Engineer: A tryptophan near the target's N-terminus meets both helices of a 63-residue minibinder. The target is a nitroreductase family deazaflavin-dependent oxidoreductase from Chloroflexota.

Target sequence: MSDWNISDWNKSVIEEFRANEGKNGGIYAGGRLLLLTTCGRKSGKPYTIPLGYQTDGDRFIIIAGSANPNWYRNLVADPRVKVEVGKESFEAIATPLTGEQREHFLRVARKLLQEAAERSKEYAEMVSEVVNDGPVVALQRVEGE

Starting binder: SREETIEELLKILKDLHDQNMAVKKLWEQSSSEELRRKLAKLYFTIRAAGDEVVDMIQTLEEQ

Folding the sequences together gives this model.
């Protein structure tokens, strides 16, 4: 077996993201993407995953597509994460949202997906298969230090 | 063993990756709107399968 590992799966998406200064191009056109790096809760290994996001003031909002993915489990154990978006890279604190805040961003996500689908046929095919009812997480940039 | 399972999952993920790069290339080359939509759907279906494999590997690594 070669040196191929878990991070190589996302490598082409991450490389395209970084080469385009965080803009979505090609088959991802019409979406907004950030890279989230979390710390493995037992191993301490960094895991980087591309995720769709919304903005809310200075915060970035991400929504899991399933109930308990490992990136969510990792940030619950250690809320200090790294975010890459656009040309920026920064440390953030991840906060799971509950109750009305969670429901609010699920409604916003549904509306944004509908609007994006109206603009892009390729993106519309992608979002027709997505169910966004998992955890909702706010990412707040760490200021100063 | 856990290590053997991770190795087999990595082989599966690599195959999914290689196939998805071929699907993306066909998408880039196609001038047919209908074919492009179907290829995009296939691409994202394979992405979802690979994301599940990645999550399985991480589960095993974090045991």
């Amino acid at each position: 077996m070669s040196d191929w590992n878990i991070s190589d799966w996302n490598k082409s998406v991450i490389e395209e993201f970084r080469a385009n200064e965080g803009k979505n191009g090609g088959i991802y056109a019409g979406g907004r993407l950030l890279l989230l790096t979390t710390c493995g809760r037992k191993s301490g290994k960094p895991y980087t995953i591309p995720l769709g996001y919304q903005t809310d003031g200075d915060r970035f909002i991400i929504i899991a597509g399933s109930a308990n993915p490992n990136w969510y489990r990792n940030l619950v154990a250690d809320p200090r994460v790294k975010v890459e978006v656009g040309k920026e890279s920064f440390e953030a604190i991840a906060t799971p949202l509950t109750g009305e805040q969670r429901e609010h961003f699920l409604r916003v996500a549904r509306k944004l997906l509908q609007e994006a689908a109206e603009r892009s046929k390729e993106y519309a095919e992608m979002v027709s298969e997505v169910v966004n009812d998992g955890p909702v997480v706010a990412l707040q940039r760490v200021e100063g230090e | 063993s856990r290590e053997e399972t991770i190795e087999e999952l990595l082989k599966i993920l690599k195959d999914l990756h290689d196939q998805n790069m071929a699907v993306k290339k066909l998408w880039e080359q196609s001038s047919s709107e209908e074919l492009r939509r179907k290829l995009a759907k296939l691409y994202f279906t394979i992405r979802a399968a690979g994301d599940e494999v990645v999550d399985m590997i991480q589960t095993l690594e974090e045991q």

Analyst: That is target W9. Every structure and effect here is predicted, and none comes from measurement. Edits carry forward only when a candidate beats the current lead.

Engineer: Binder A40 rests against target E122, and binder D51 hydrogen-bonds to target W9. Does A40S/D51L raise, lower or preserve binding?

Analyst: It preserves predicted binding. S40 grazes target I27, while L51 trades the hydrogen bond for packing against target I49 and P50, which may compensate.

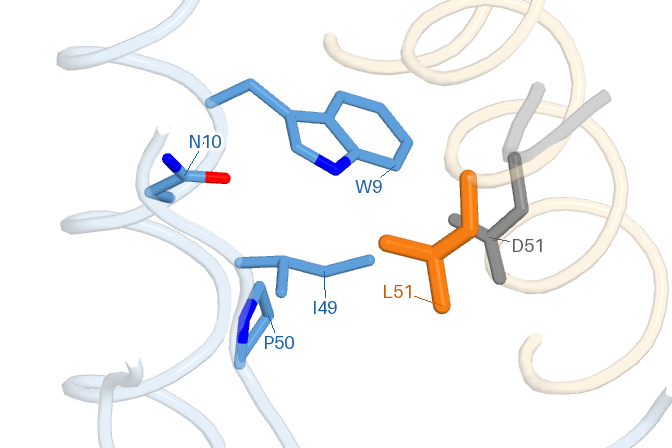
D51L, with the old side chain gray, the new one orange, and target W9, N10, I49 and P50 blue. Only one of the repeated predictions is pictured each time, with dashes for its possible hydrogen bonds; the text follows the consensus of the predictions, so the two can differ.

Engineer: Binder W27 lies against target G26 and I27, and Q63 grazes target K42. Is W27L/Q63E less sticky?

Analyst: No, it is modelled as equally sticky. Leucine still reaches target I27, which may suffice, and E63 makes a backbone hydrogen bond to target K42.

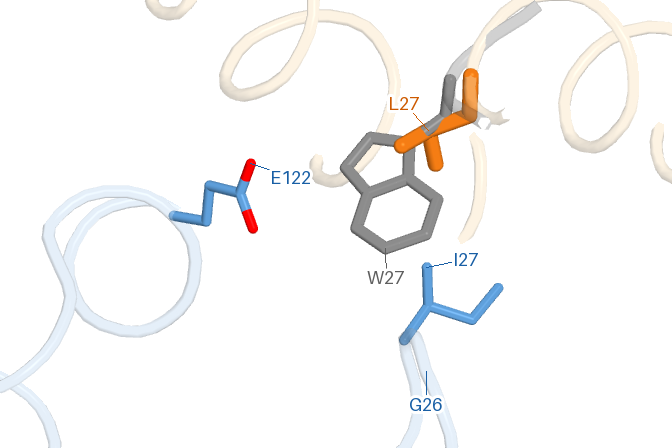
W27L beside target G26, I27 and E122.

Engineer: Binder I46 and Q63 only brush target W9 and K42, respectively. Does I46V/Q63S improve the binder?

Analyst: It appears not; predicted binding holds steady. Both contacts remain marginal, so probably little depends on them.

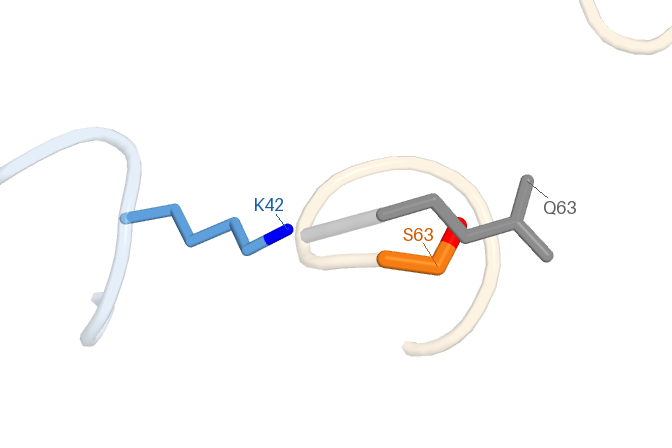
Q63S beside target K42.

Engineer: Binder L10 sits against target W4 and N5, and M21 skims target S12. If I order L10E/M21Q, should I expect better or worse binding?

Analyst: Neither, it is predicted to be about the same. E10 hardly reaches target W4 and Q21 has no lasting contact, suggesting both positions are peripheral.

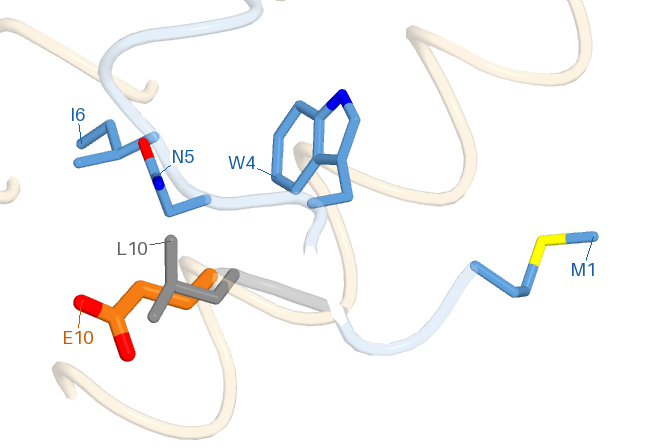
L10E beside target W4, N5 and I6.

Engineer: Binder R36 grazes target E122, and R37 leans on target K121 and E125. Would R36Y/R37H loosen the hold?

Analyst: No, the computed hold is unchanged. Y36 finds no steady partner, H37 meets target E122, and binder K41 loses its salt bridge to target E129. This charged edge seems adaptable.

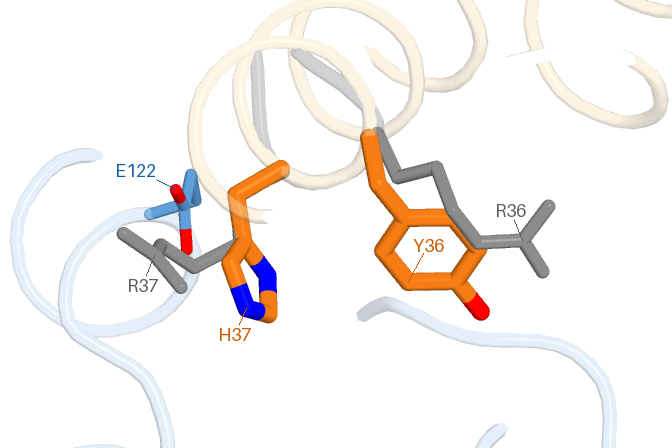
R36Y/R37H near target E122, with the old binder overlaid on the new pose.

Engineer: Again, binder L10 contacts target W4 and N5, and Q63 brushes target K42. What does L10K/Q63S do to binding?

Analyst: It is predicted to preserve it. K10 only skims target W4, and the S63 backbone hydrogen-bonds to target K42. Position 10 apparently accepts either charge.

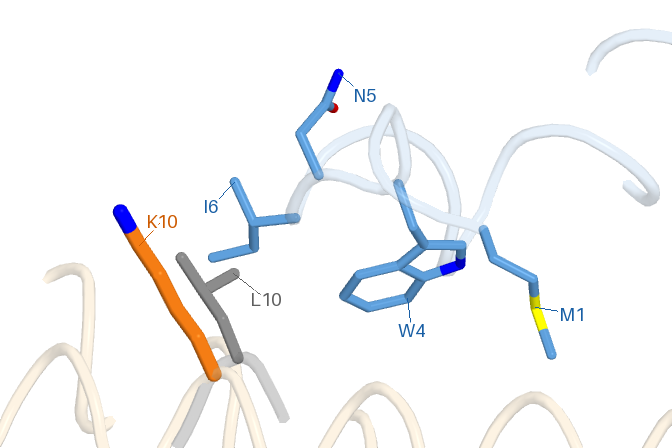
L10K beside target W4, N5 and I6.

Engineer: Binder H17 lies against target W4 and W9, and binder D51 hydrogen-bonds to that W9. Does H17F/D51N make it less sticky?

Analyst: No, it is predicted to be stickier, and becomes the current lead. Both residues keep their partners, so the contacts don't explain the gain. Phenylalanine may suit the tryptophans better, or neutral asparagine may cost less to bury; neither edit is isolated.

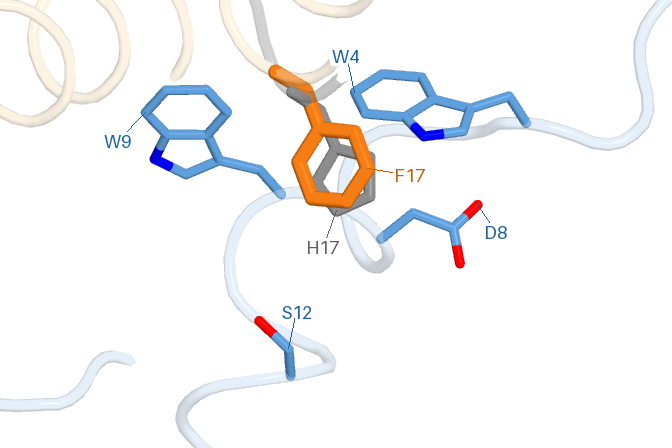
H17F beside target W4, D8, W9 and S12.

Engineer: Binder L16 touches target W9, while K41 touches target E125 and forms a salt bridge with E129. Is L16K/K41R an improvement?

Analyst: It appears not; modelled binding is similar. K16 still meets target W9, probably through its hydrocarbon stem. Binder R41 bridges to both glutamates, but competition from water may limit the benefit.

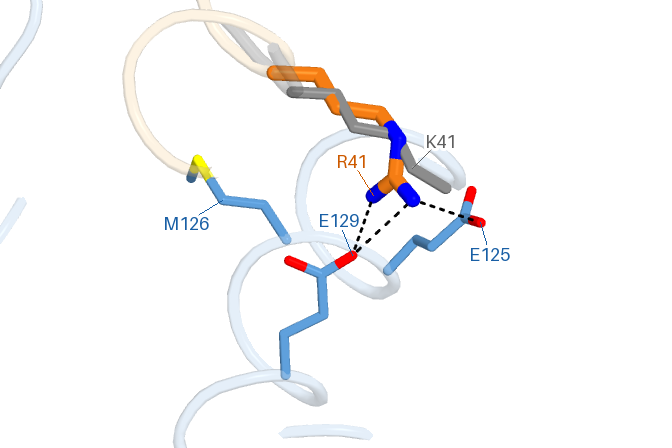
K41R beside target E125, M126 and E129.

Engineer: Binder R47 lies along target W9, hydrogen-bonding to its backbone and to target N10. Binder D55 hydrogen-bonds to target N70. Would R47W/D55L bind better or worse?

Analyst: Worse; predicted binding drops. The new side chains settle against target V13 and I49, respectively, and binder T59 also loses its bond to target N70. Nonpolar packing probably fails to repay the lost hydrogen bonds.

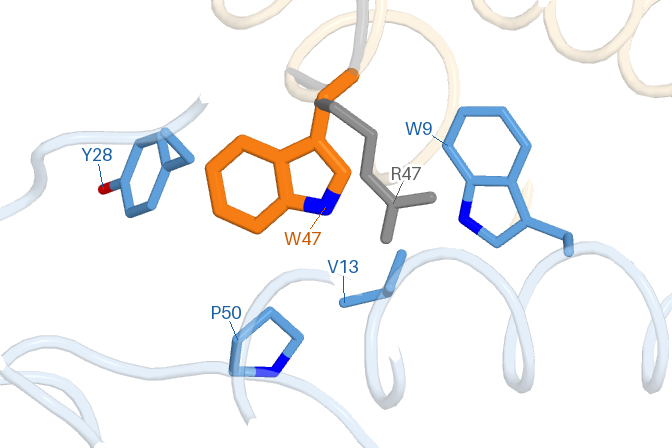
R47W near target W9, V13 and Y28, with the old binder overlaid on the new pose.

Engineer: Binder R37 rests on target K121, and R47 has those bonds to target W9 and N10. Would you expect R37M/R47Q to loosen the hold?

Analyst: No, the expected hold is about the same. M37 meets target E122 and Y123. Q47 loses the backbone bond but keeps the W9 packing and N10 bond, suggesting that positive charge is dispensable there.

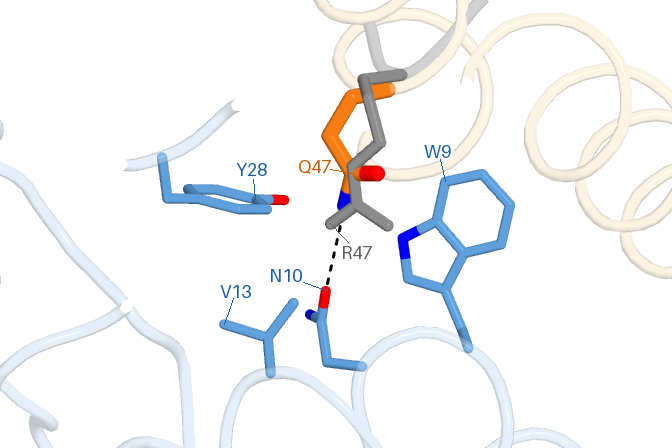
R47Q beside target W9, N10, V13 and Y28.

Engineer: Binder D55 bonds to target N70, while E61 forms a salt bridge with target K45 and a hydrogen bond with target Y47. Does D55N/E61L raise, lower or preserve binding?

Analyst: It lowers predicted binding. The binder sits differently, with N55 bonding to the backbone of target I63 and L61 against target L112 and A116. One or both acids may help specify the original placement.

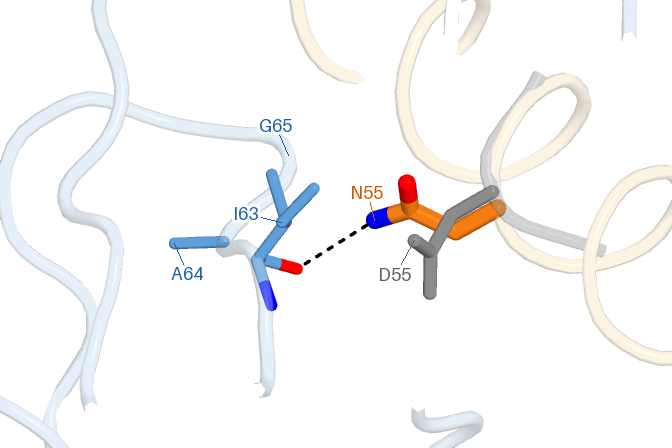
D55N near target I63, A64 and G65, with the old binder overlaid on the new pose.

Engineer: Binder L13 nestles among target W4, I6 and W9, and K14 lies against target W4. Is L13F/K14V less sticky?

Analyst: Yes, far less sticky in the prediction. F13 retains only target W9, and V14 has no stable contact. Both positions lose target W4, a plausible cause.

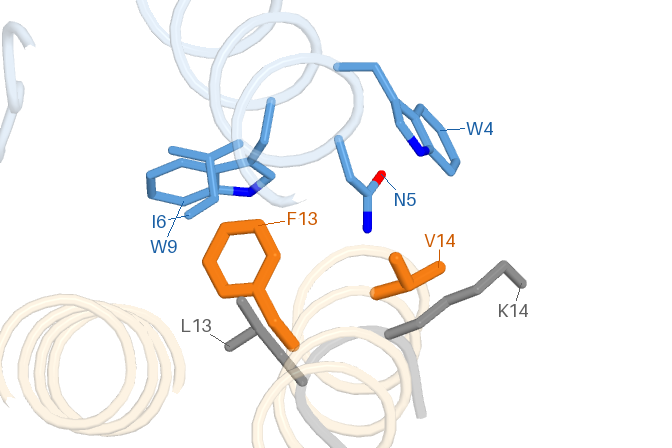
L13F/K14V beside target W4, I6 and W9.

Engineer: Binder V54 touches target I6 and W9, part of the cluster around binder L13. Does L13F/V54F improve things?

Analyst: It appears not; computed binding worsens. F13 keeps the leucine's partners, but F54 holds only target I6. The larger rings may fit this cluster poorly.

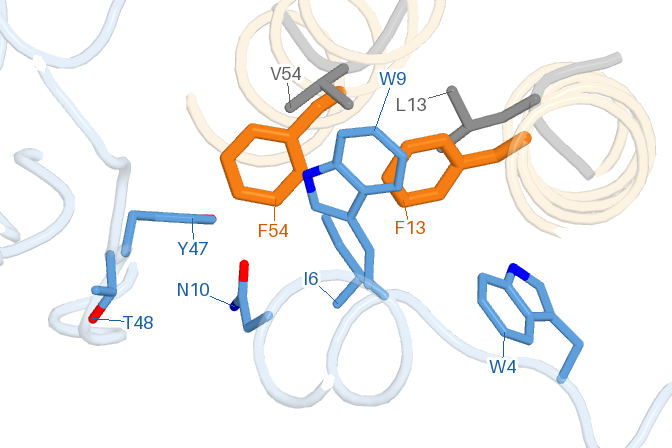
L13F/V54F beside target W4, I6, W9 and Y47.

Engineer: With binder L13 in that cluster and E61 reaching target K45 and Y47, would L13F/E61D be a better or worse binder to order?

Analyst: Worse; modelled binding drops. Binder F13 keeps only target W9, and F17 loses target W4. The shorter D61 loses the salt bridge and scarcely reaches target Y47. Every candidate with L13F falls behind, which implicates it without isolating it.

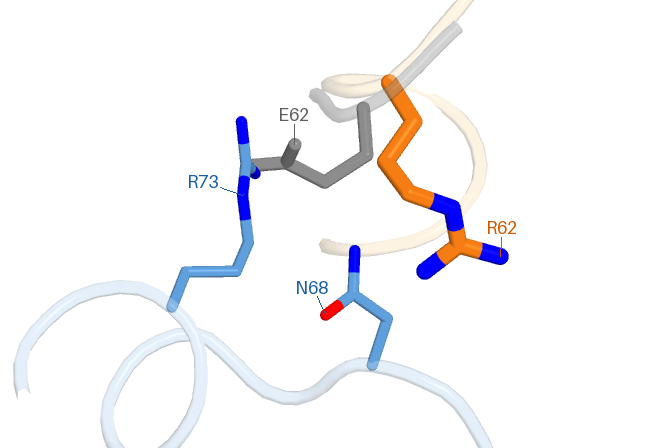
E62R near target N68 and R73, with the old binder overlaid on the new pose.

Engineer: Before moving on, consider D55K/E62R, which comes just before L13F/E61D and starts from the same lead. Binder D55 bonds to target N70. Binder E62 rests on target G40 and R41, hydrogen-bonding to the target's R41, K42 and S43 backbone and to its S43 and Y47 side chains. Would that pair loosen the hold?

Analyst: Yes, the predicted hold loosens. The binder shifts, K55 meets target S66 and the G65 backbone, and R62 only brushes target N68 and R73. Backbone NH groups suit a carboxylate, so arginine probably cannot anchor in that loop. Neither this pair nor L13F/E61D carries forward.

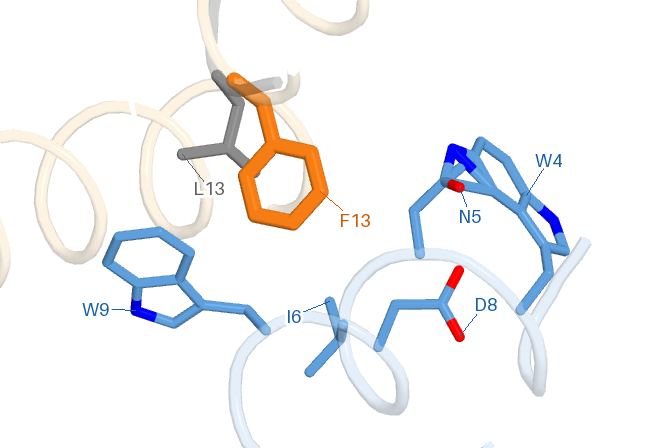
L13F, from L13F/E61D, beside target W4, I6 and W9.

Engineer: Binder Y43 lies against target I27 and Y28, and T59 hydrogen-bonds to target N70. Does Y43F/T59D raise, lower or preserve binding?

Analyst: It raises predicted binding and becomes the current lead. F43 keeps the same partners, while D59 forms salt bridges with target R41 and R73, although binder D55 loses some bonding to target N70. Charge pairing is a plausible reason, but removing the hydroxyl could also contribute.

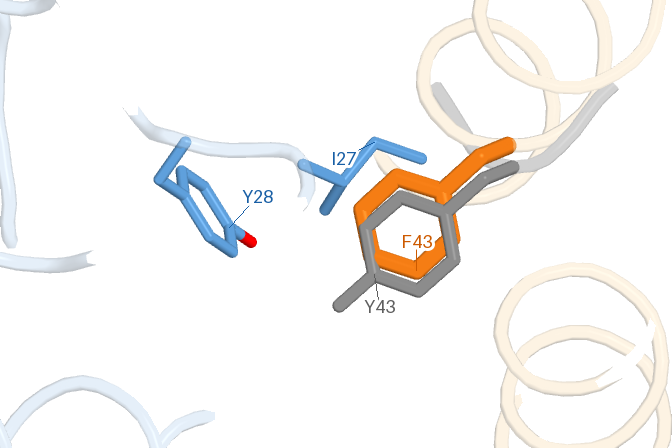
Y43F beside target I27 and Y28.

Engineer: Binder E52 has no steady target partner, while Q58 touches target Y47 and N70, hydrogen-bonding to the latter. Is E52R/Q58L less sticky?

Analyst: No, it is modelled as stickier, so both edits stay. L58 contacts target I6, Y47 and N70, and binder V54 gains target Y47, perhaps extending the hydrophobic patch. R52 only grazes target S66, though its contribution can't be excluded.

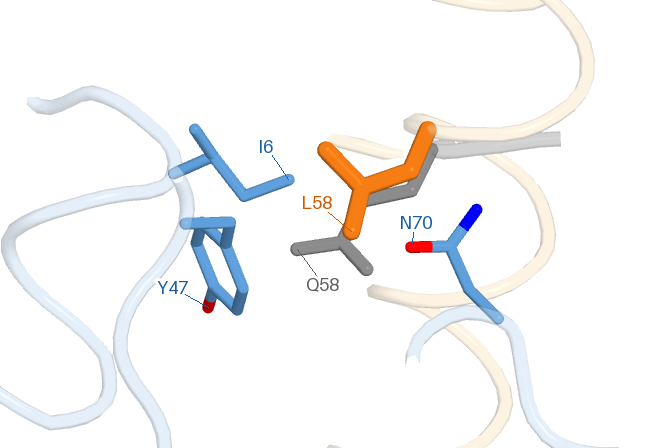
Q58L beside target I6, Y47 and N70.

Engineer: Which design is best overall?

Analyst: The one carrying H17F/Y43F/D51N/E52R/Q58L/T59D. It is predicted to bind far better than the start, with a confidently modelled interface.

Final sequence: SREETIEELLKILKDLFDQNMAVKKLWEQSSSEELRRKLAKLFFTIRAAGNRVVDMILDLEEQ

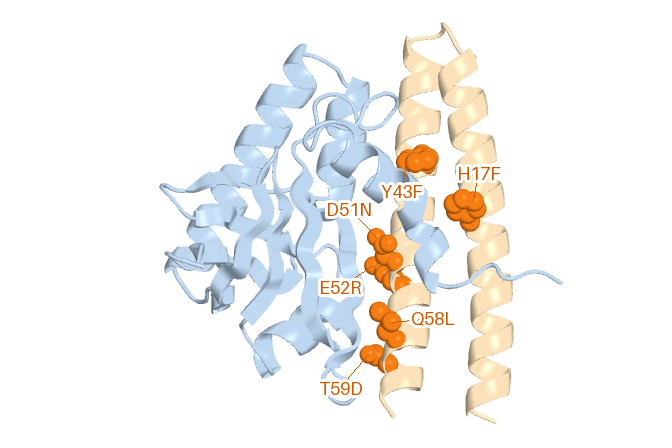
The final complex, with the target pale blue, the binder pale orange and side chains that differ from the start as orange spheres.

Engineer: What does this target want from a binder?

Analyst: The predictions favor close packing around target W4, I6 and W9, supplied by binder L13, F17, V54, L58 and probably the stem of K14. Nearby, the best design has polar side chains at binder 47 and 51 bonding to target N10 and W9, and aromatic rings at binder 43 and 44 covering target I27 and Y28.

They also favor an acidic end to the second helix: D55 by target N70, D59 pairing with target R41 and R73, and E62 against the backbone of target R41 through S43. Binder 10, 37 and 63 seem tolerant.

Because the edits come in pairs, individual blame is uncertain, but the predictions argue against bulky rings at binder 13, 47 or 54, shortening K14, and replacing D55, E61 or E62.